An aspartate on a helix of Kluyveromyces SWR1-complex protein 7 offers a charged handle beside a patch of leucines. The binder facing it is a 126-residue nanobody, numbered sequentially rather than by an antibody scheme.

Target: MSTQNDSIALLLLQITLYHQQELAHADSSLSLDELLVEPIVDNTVVEKFTSHSMVQIYAPELAPLNIRSIKGLISDLFTNTNIQEPKNLITLANHYYSERLNYLQEEKIPELIQQMKDEYRKLAE

Starting binder: QVQLQESGGGLVQAGGSLRLSCAASGSTSSIKTMGWYRQAPGKEREFVAGISRSRNTNYADSVKGRFTISRDNAKNTVYLQMNSLKPEDTAVYYCAVVTNPLGAILILNPKNVDYWGQGTQVTVSS

In silico complex, binder last:
């Protein structure tokens, strides 16, 4: 499997969330509670996401995306993420953060430990 | 794990139409994006079309305007309506599934496809 518990989805949600917080702080007519459910996705979100080193290194196919494509990805995150909590940028981000922690603890770290044990066994032979 | 079964392939004359189907079974809740790749003899497998659960679509330039992708989320089935078929469309067509939530774009790179179908032959005669 090429990518599981992909931290790139979490990155997009975090960049988007931070931007909504800045927008609501700068403009008192904007409700953060409403933005968390229907975020404003503008060129700031797009630039920060597509230029981010994690995107450039681990998912370069996302680097050339325009605002329409990024809006589509965010819509996909809202529509297709299965969680029991009410969906907003915070609950979605917490979901993917928890999935990443679970992947690291249950699959990746044990896999790396086993690879190290196997390499030590070869050297001892 | 997800199993994919394609159907709808066959022989058709140039200018004709075919409709491909791919039904998914198994761990279908993990499916985020479904789509189609194709592979002509002697060529590498290439992206054709993809559609997310929220119907965010992408098409290869070579098929835009002629092919339409759609999906039935309740049946976990993706469809490819292929119109104005050309001999160059002759290939084995493979259903593809991406489980990553960014699958609408990630499906464009075959490295990101988590599950492949067995393929269905489409032959377009002149």

That aspartate, target D76, initially hydrogen-bonds to S52 and S54 in the binder's CDR2 loop. From CDR3, binder P101, L102, I105 and L106 lie against a largely nonpolar surface. All structures and binding outcomes here are computed predictions, not measurements. Each design changes the reference, the best binder so far, which begins as the starting sequence.

## Design 1

Does L102F+A104T reduce binding to the target?

Result: Yes, predicted binding falls. In CDR3, L102 nestles among target I8, A9, L73 and L77, while A104 grazes D76. Both replacements are bulkier, but the variant cannot be placed reliably, and neither can be blamed individually.

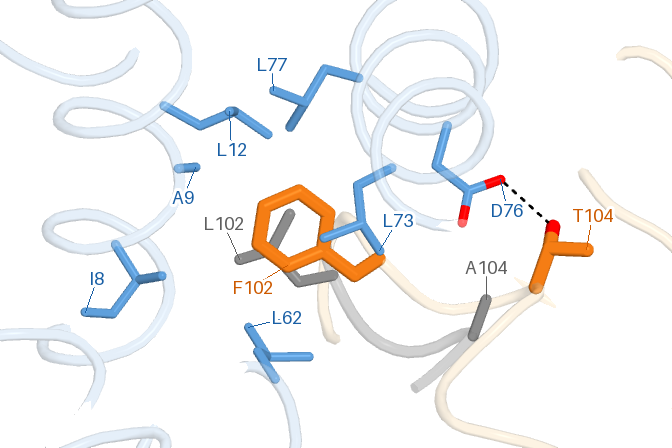
L102F+A104T near target I8, L73, D76 and L77, with old side chains gray, new ones orange and target residues blue. Throughout, dashed lines are the polar contacts of just the one model drawn; the description keeps to bonds found in a majority of the models.

## Design 2

Is the S29Q+L102N version a better binder than the reference?

Result: No, it is predicted to be far poorer. S29 in CDR1 only brushes target N82, whereas L102 occupies the hydrophobic patch. No dependable pose emerges; putting a polar amide in that patch is the likelier cause.

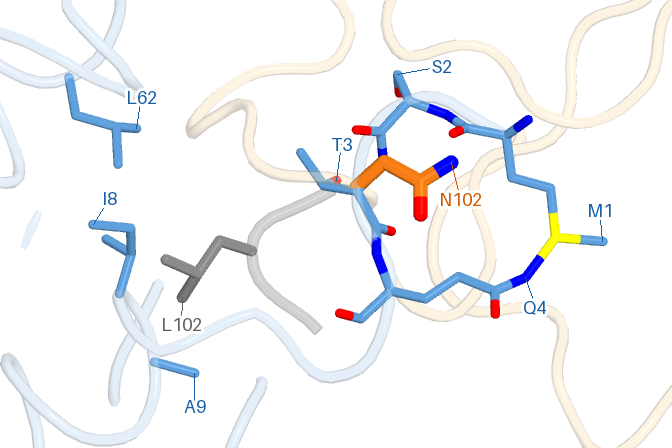
L102N laid onto the reference pose, near target I8, A9 and L62.

## Design 3

Does the I105V+K111A variant hold the target more tightly?

Result: Seemingly yes, in the model, and it becomes the reference. The smaller V105 keeps isoleucine's contacts with target E61, L62, L65 and L73. Neither lysine nor alanine at 111, also in CDR3, steadily touches the target. The contacts leave this gain unexplained.

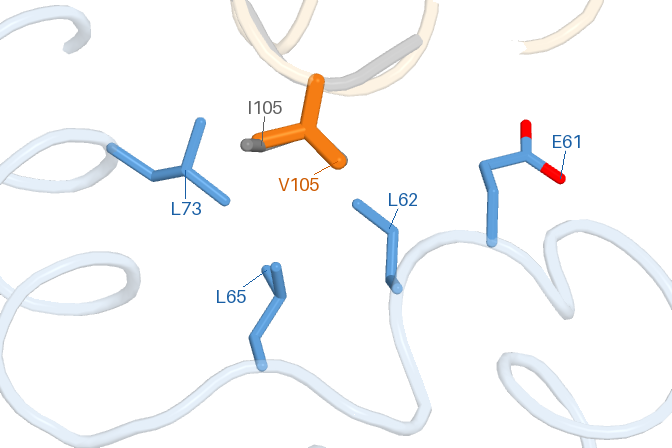
I105V beside target E61, L62, L65 and L73.

## Design 4

Does K32S+N100Y+N109F weaken binding?

Result: Yes, predicted binding drops sharply. K32 in CDR1 rests on target N80. In CDR3, N100 now lies against target N5 and hydrogen-bonds to its backbone, while N109 skims E61. Shortening the lysine and making both asparagines aromatic leaves the pose uncertain and the cause unresolved.

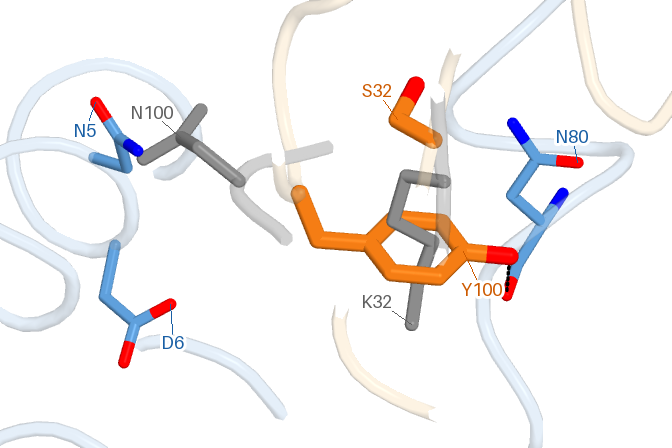
N100Y and K32S with target N5, D6 and N80.

## Design 5

Does R55G+N100S+A111K make a better binder than the reference?

Result: No, a much poorer one is predicted, with no trustworthy pose. R55 in CDR2 and A111 have no stable target contacts. That points tentatively to N100S, since serine may be too short to reach target N5 as asparagine does.

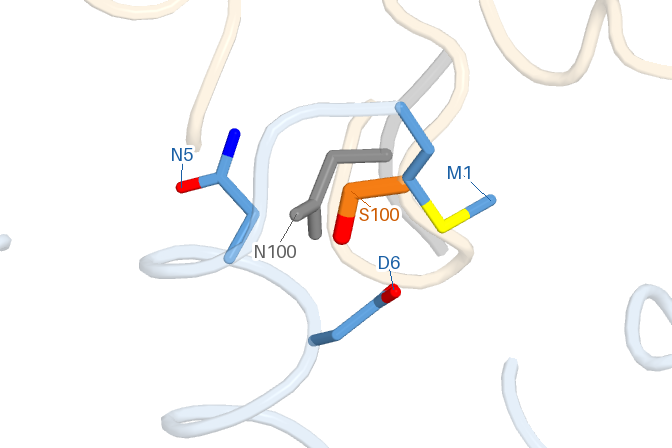
N100S near target M1, N5 and D6.

## Design 6

Does S54G+N100F tighten the grip?

Result: Seemingly not; the modelled grip loosens greatly, and the pose is unsettled. S54 hydrogen-bonds to target D76 and leans on T79, while N100 bonds to the backbone of target N5. Neither glycine nor phenylalanine offers a side-chain hydrogen bond, so either change could be responsible.

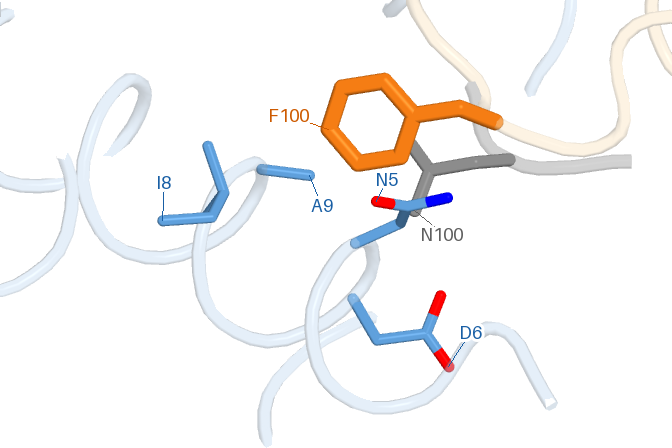
N100F beside target N5, D6, I8 and A9.

## Design 7

Does S54G alone reduce binding?

Result: No, it increases predicted binding and joins the reference. Glycine gives up serine's bond to target D76 and only lightly touches D76, T79 and N80. Binder R53 loses its packing on target N80, but the backbone of binder P101 gains a hydrogen bond there. Removing the side chain may let the loops settle better. This also implicates N100F in the previous loss.

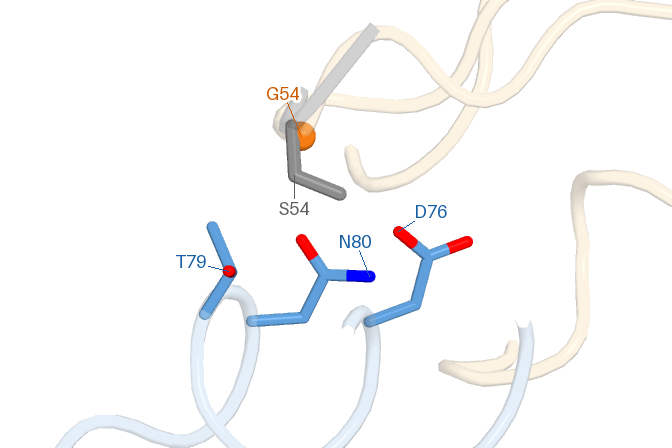
S54G facing target D76, T79 and N80.

## Design 8

Is the L102F version a better binder than the reference?

Result: No, it is predicted to be far poorer, and its placement is unreliable. Leucine fits among target I8, A9, L73 and L77. Phenylalanine is also hydrophobic, so the trouble may be accommodating a rigid ring with the loops as they stand.

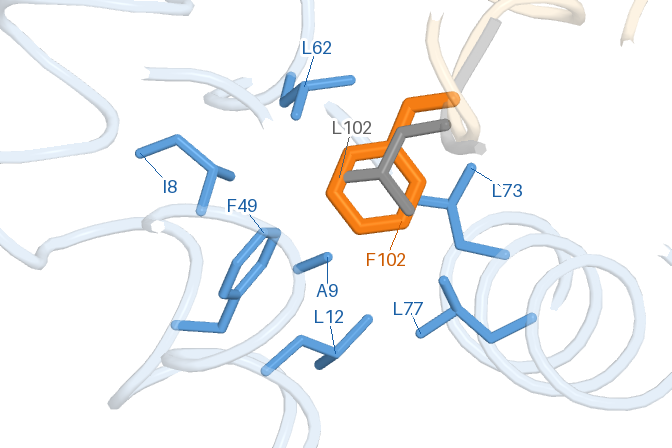
L102F among target I8, A9, L12, L62, L73 and L77.

## Design 9

Does S52G+R53I hold the target more tightly?

Result: Seemingly not; the computed hold is much weaker, with no clear pose. S52 hydrogen-bonds to target D76, and R53 just reaches T79 and N80. Losing the hydroxyl or introducing a branched hydrophobe could each upset this polar contact.

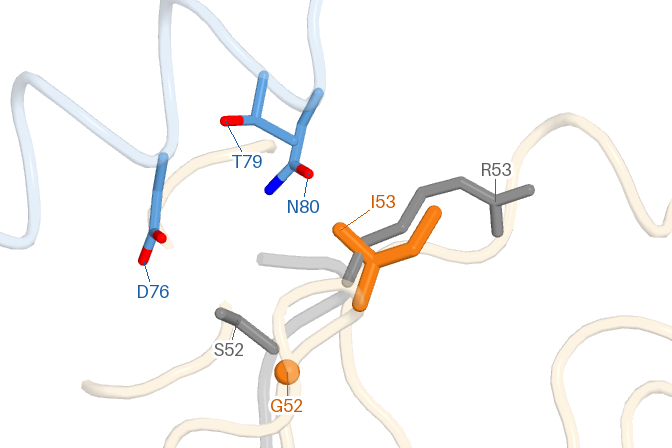
S52G+R53I opposite target D76, T79 and N80.

## Design 10

Does N56S+P101M reduce binding?

Result: Yes, by a large predicted margin. N56 in CDR2 hydrogen-bonds to target D76, while P101 sits against L77 and Y96 and bonds to N80 through its backbone. The variant docks inconclusively. Serine may fall short of the aspartate, and methionine lacks the ring that probably braces CDR3.

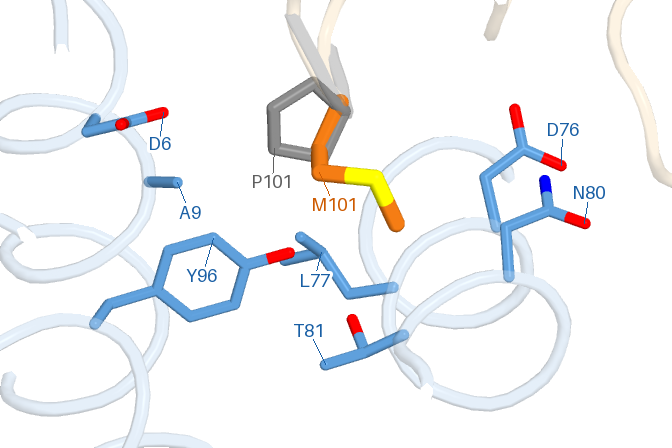
P101M near target L77, N80 and Y96.

## Design 11

Is G54Q+A111L a better binder than the reference?

Result: No, the prediction is far poorer and yields no firm pose. G54 lies close to target D76, T79 and N80, while A111 merely grazes target M1. Glutamine may crowd CDR2, consistent with glycine outperforming serine, though leucine's effect is not separated.

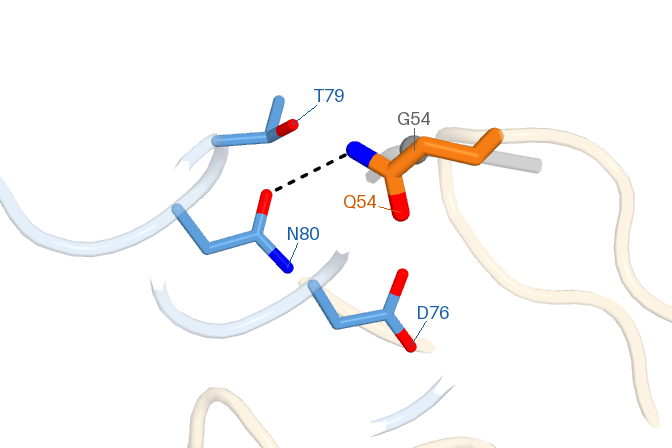
G54Q beside target D76, T79 and N80.

## Design 12

Does G54S+P101I+D114S hold on more tightly?

Result: Seemingly not; its predicted grip slackens greatly, and no pose is convincing. Restoring serine at 54 undoes an earlier gain, and isoleucine replaces the proline seated on target L77 and Y96. Both are plausible costs, whereas D114 in CDR3 has no lasting target contact to lose.

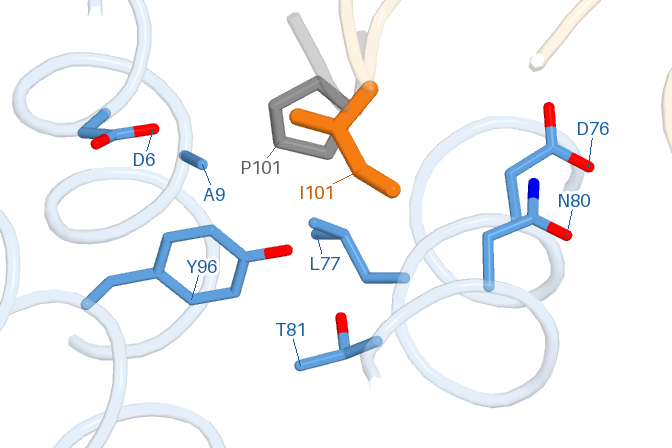
P101I near target L77, N80 and Y96.

## Design 13

Does L102I+A111Y weaken binding?

Result: Yes, predicted binding is far weaker, with the pose in doubt. Isoleucine branches nearer the backbone than leucine and may fit poorly among target I8, A9, L73 and L77. Tyrosine also adds bulk where A111 brushes target M1, so the cause is ambiguous.

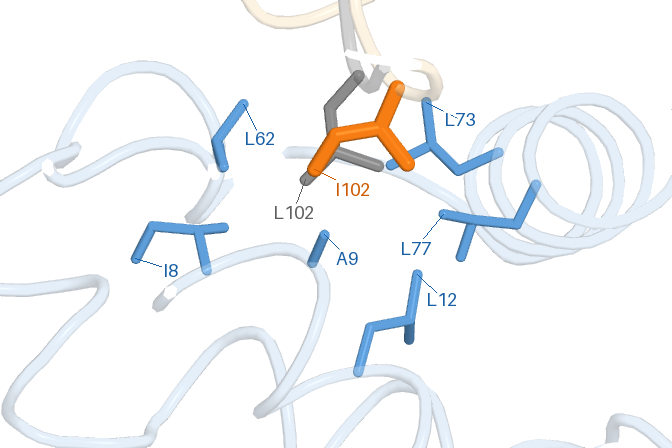
L102I among target I8, A9, L73 and L77.

## Design 14

Is the R55G+L102F+A104T version a better binder than the reference?

Result: Yes, it is the better predicted binder, and all three changes carry forward. F102 keeps leucine's contacts and extends to target L12 and L62. Where alanine barely met target D76, T104 hydrogen-bonds to it through both side chain and backbone. Position 55 still makes no steady contact.

The pose shifts. Binder S52 trades its bond to target D76 for one to T79, and binder T33 and the R53 backbone gain bonds to target N80. Binder V105 leaves target E61 and L62.

L102F+A104T loses ground in design 1, so context matters. The glycines now at 54 and 55 may permit a pose that accommodates the ring, but positions 105 and 111 also differ, and no single change can take the credit.

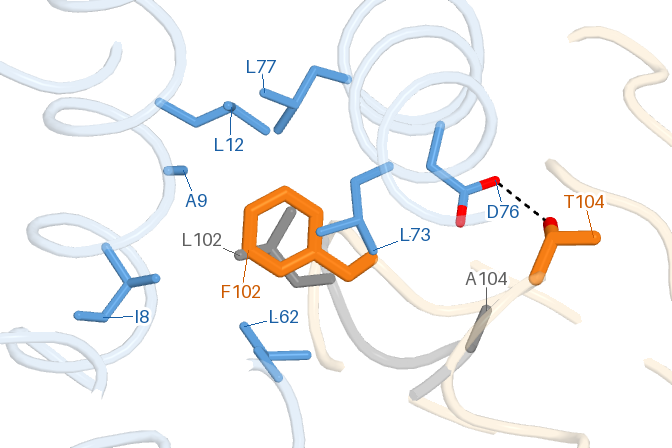
L102F+A104T with target I8, A9, L12, L62, L73, D76 and L77.

## Design 15

Does G54S+G103A+T104Y grip the target more tightly?

Result: Seemingly not; the modelled grip is far looser and the pose indeterminate. G54 now makes a backbone-to-backbone hydrogen bond with target T79, while G103 and T104 in CDR3 bond to target D76. Each change adds bulk at a close polar contact, so any could interfere.

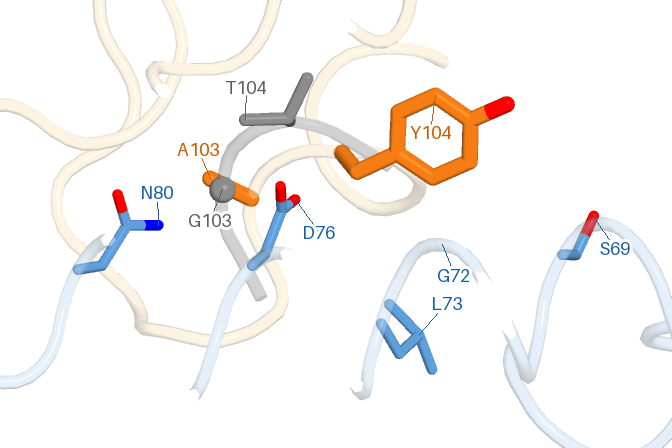
G103A+T104Y near target G72, L73, D76 and N80.

## Design 16

Does N56K+P101V+T104R reduce binding?

Result: Yes, heavily, in the prediction. K56 and R104 form salt bridges with target D76 in place of the earlier hydrogen bonds, and K56 still bonds to S75. V101 keeps proline's packing on target L77 and Y96 but loses the backbone bond to N80.

The pose moves, and despite some new packing on target L62, binder K32 and T33 lose their contacts with N80 and binder S52 its bond to T79. Pairing charges apparently cannot make up for the disturbed network.

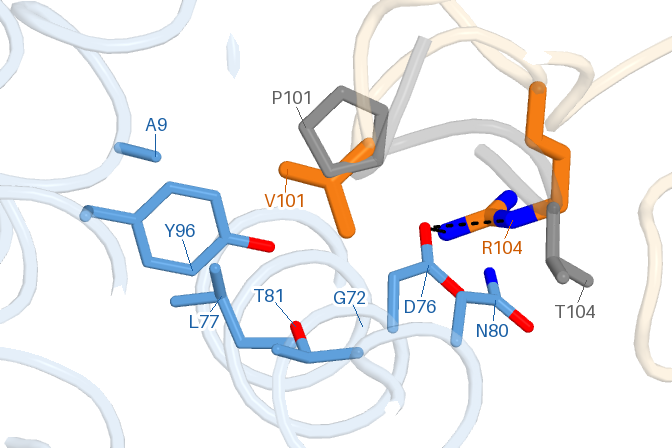
P101V+T104R with target D76, L77, N80 and Y96.

## Design 17

Is G103A a better binder than the reference?

Result: No, it is predicted to be far poorer and has no well-defined pose. The G103 backbone hydrogen-bonds to target D76. An added methyl group is the only difference, suggesting that this bond needs glycine's close approach or backbone freedom.

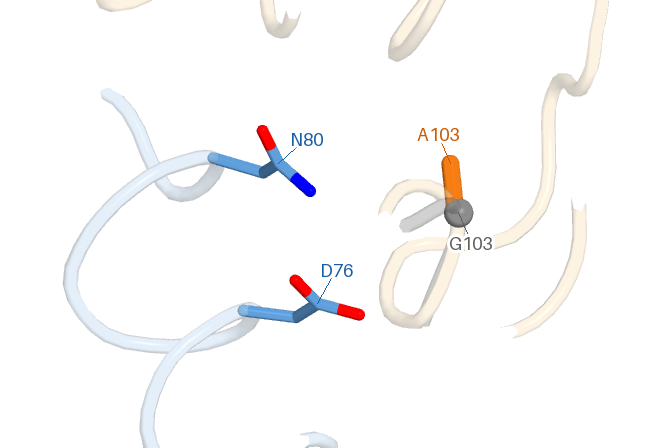
G103A beside target D76 and N80.

## Design 18

Does R53L+P101Q+G103A hold on more tightly?

Result: Seemingly not; the computed hold weakens greatly. Q101 keeps proline's contacts, adds packing on target N5 and A9, and bonds to the N5 backbone. However, L53 loses arginine's packing and backbone bond at target N80, and A103 loses the bond to D76. Bonds from binder T33 to target N80, and from binder S52 and G54 to target T79, also vanish. G103A is damaging alone and may account for much of this.

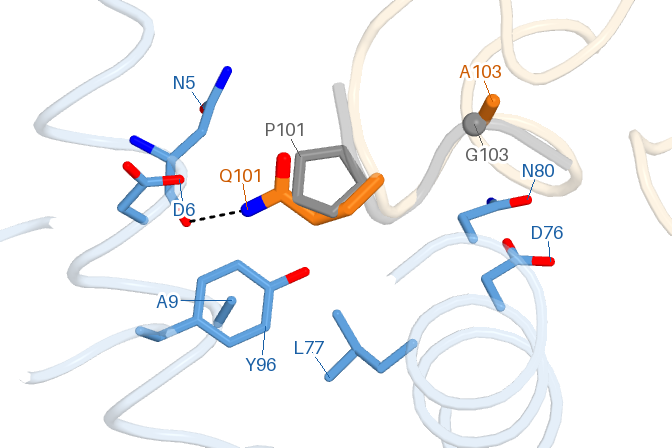
P101Q+G103A near target N5, A9, D76, L77, N80 and Y96.

## What this target wants

The best overall is design 14, carrying S54G+R55G+L102F+A104T+I105V+K111A. It has a confidently modelled interface and is predicted to bind far better than the start.

Final binder: QVQLQESGGGLVQAGGSLRLSCAASGSTSSIKTMGWYRQAPGKEREFVAGISRGGNTNYADSVKGRFTISRDNAKNTVYLQMNSLKPEDTAVYYCAVVTNPFGTVLILNPANVDYWGQGTQVTVSS

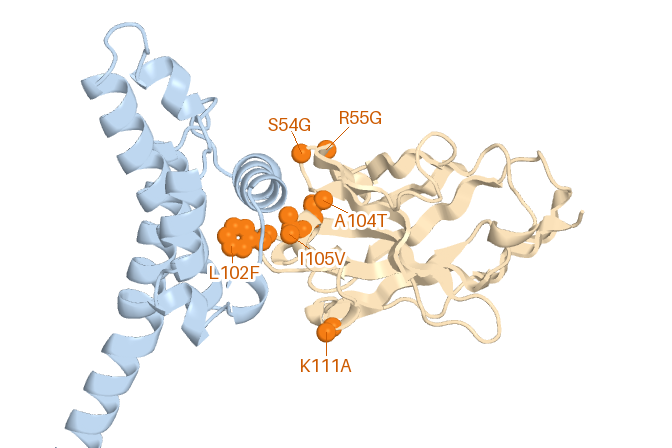
The final complex, with the target pale blue, the binder pale orange and side chains differing from the start as orange spheres.

The predictions favor a hydrophobic anchor beside a close-fitting polar network. Binder F102 spans target I8, A9, L12, L62, L73 and L77, flanked by P101 on target L77 and Y96 and V105 on target G72 and L73. The aromatic ring is favored only alongside the other final changes; in earlier settings leucine does better.

Around target D76, the predictions favor neutral hydrogen-bond partners: binder N56, T104 and the backbones of G103, T104 and V105. Target T79 and N80 are held by binder K32, T33, S52, R53 and G54, with help from the P101 backbone, and binder N100 engages target N5.

The clearest things to avoid are side chains at binder positions 54 and 103, where single changes favor glycine. Replacing N100 or P101, making 102 polar, or crowding target D76 with long cationic residues also accompanies large predicted losses, though always in combination with other changes.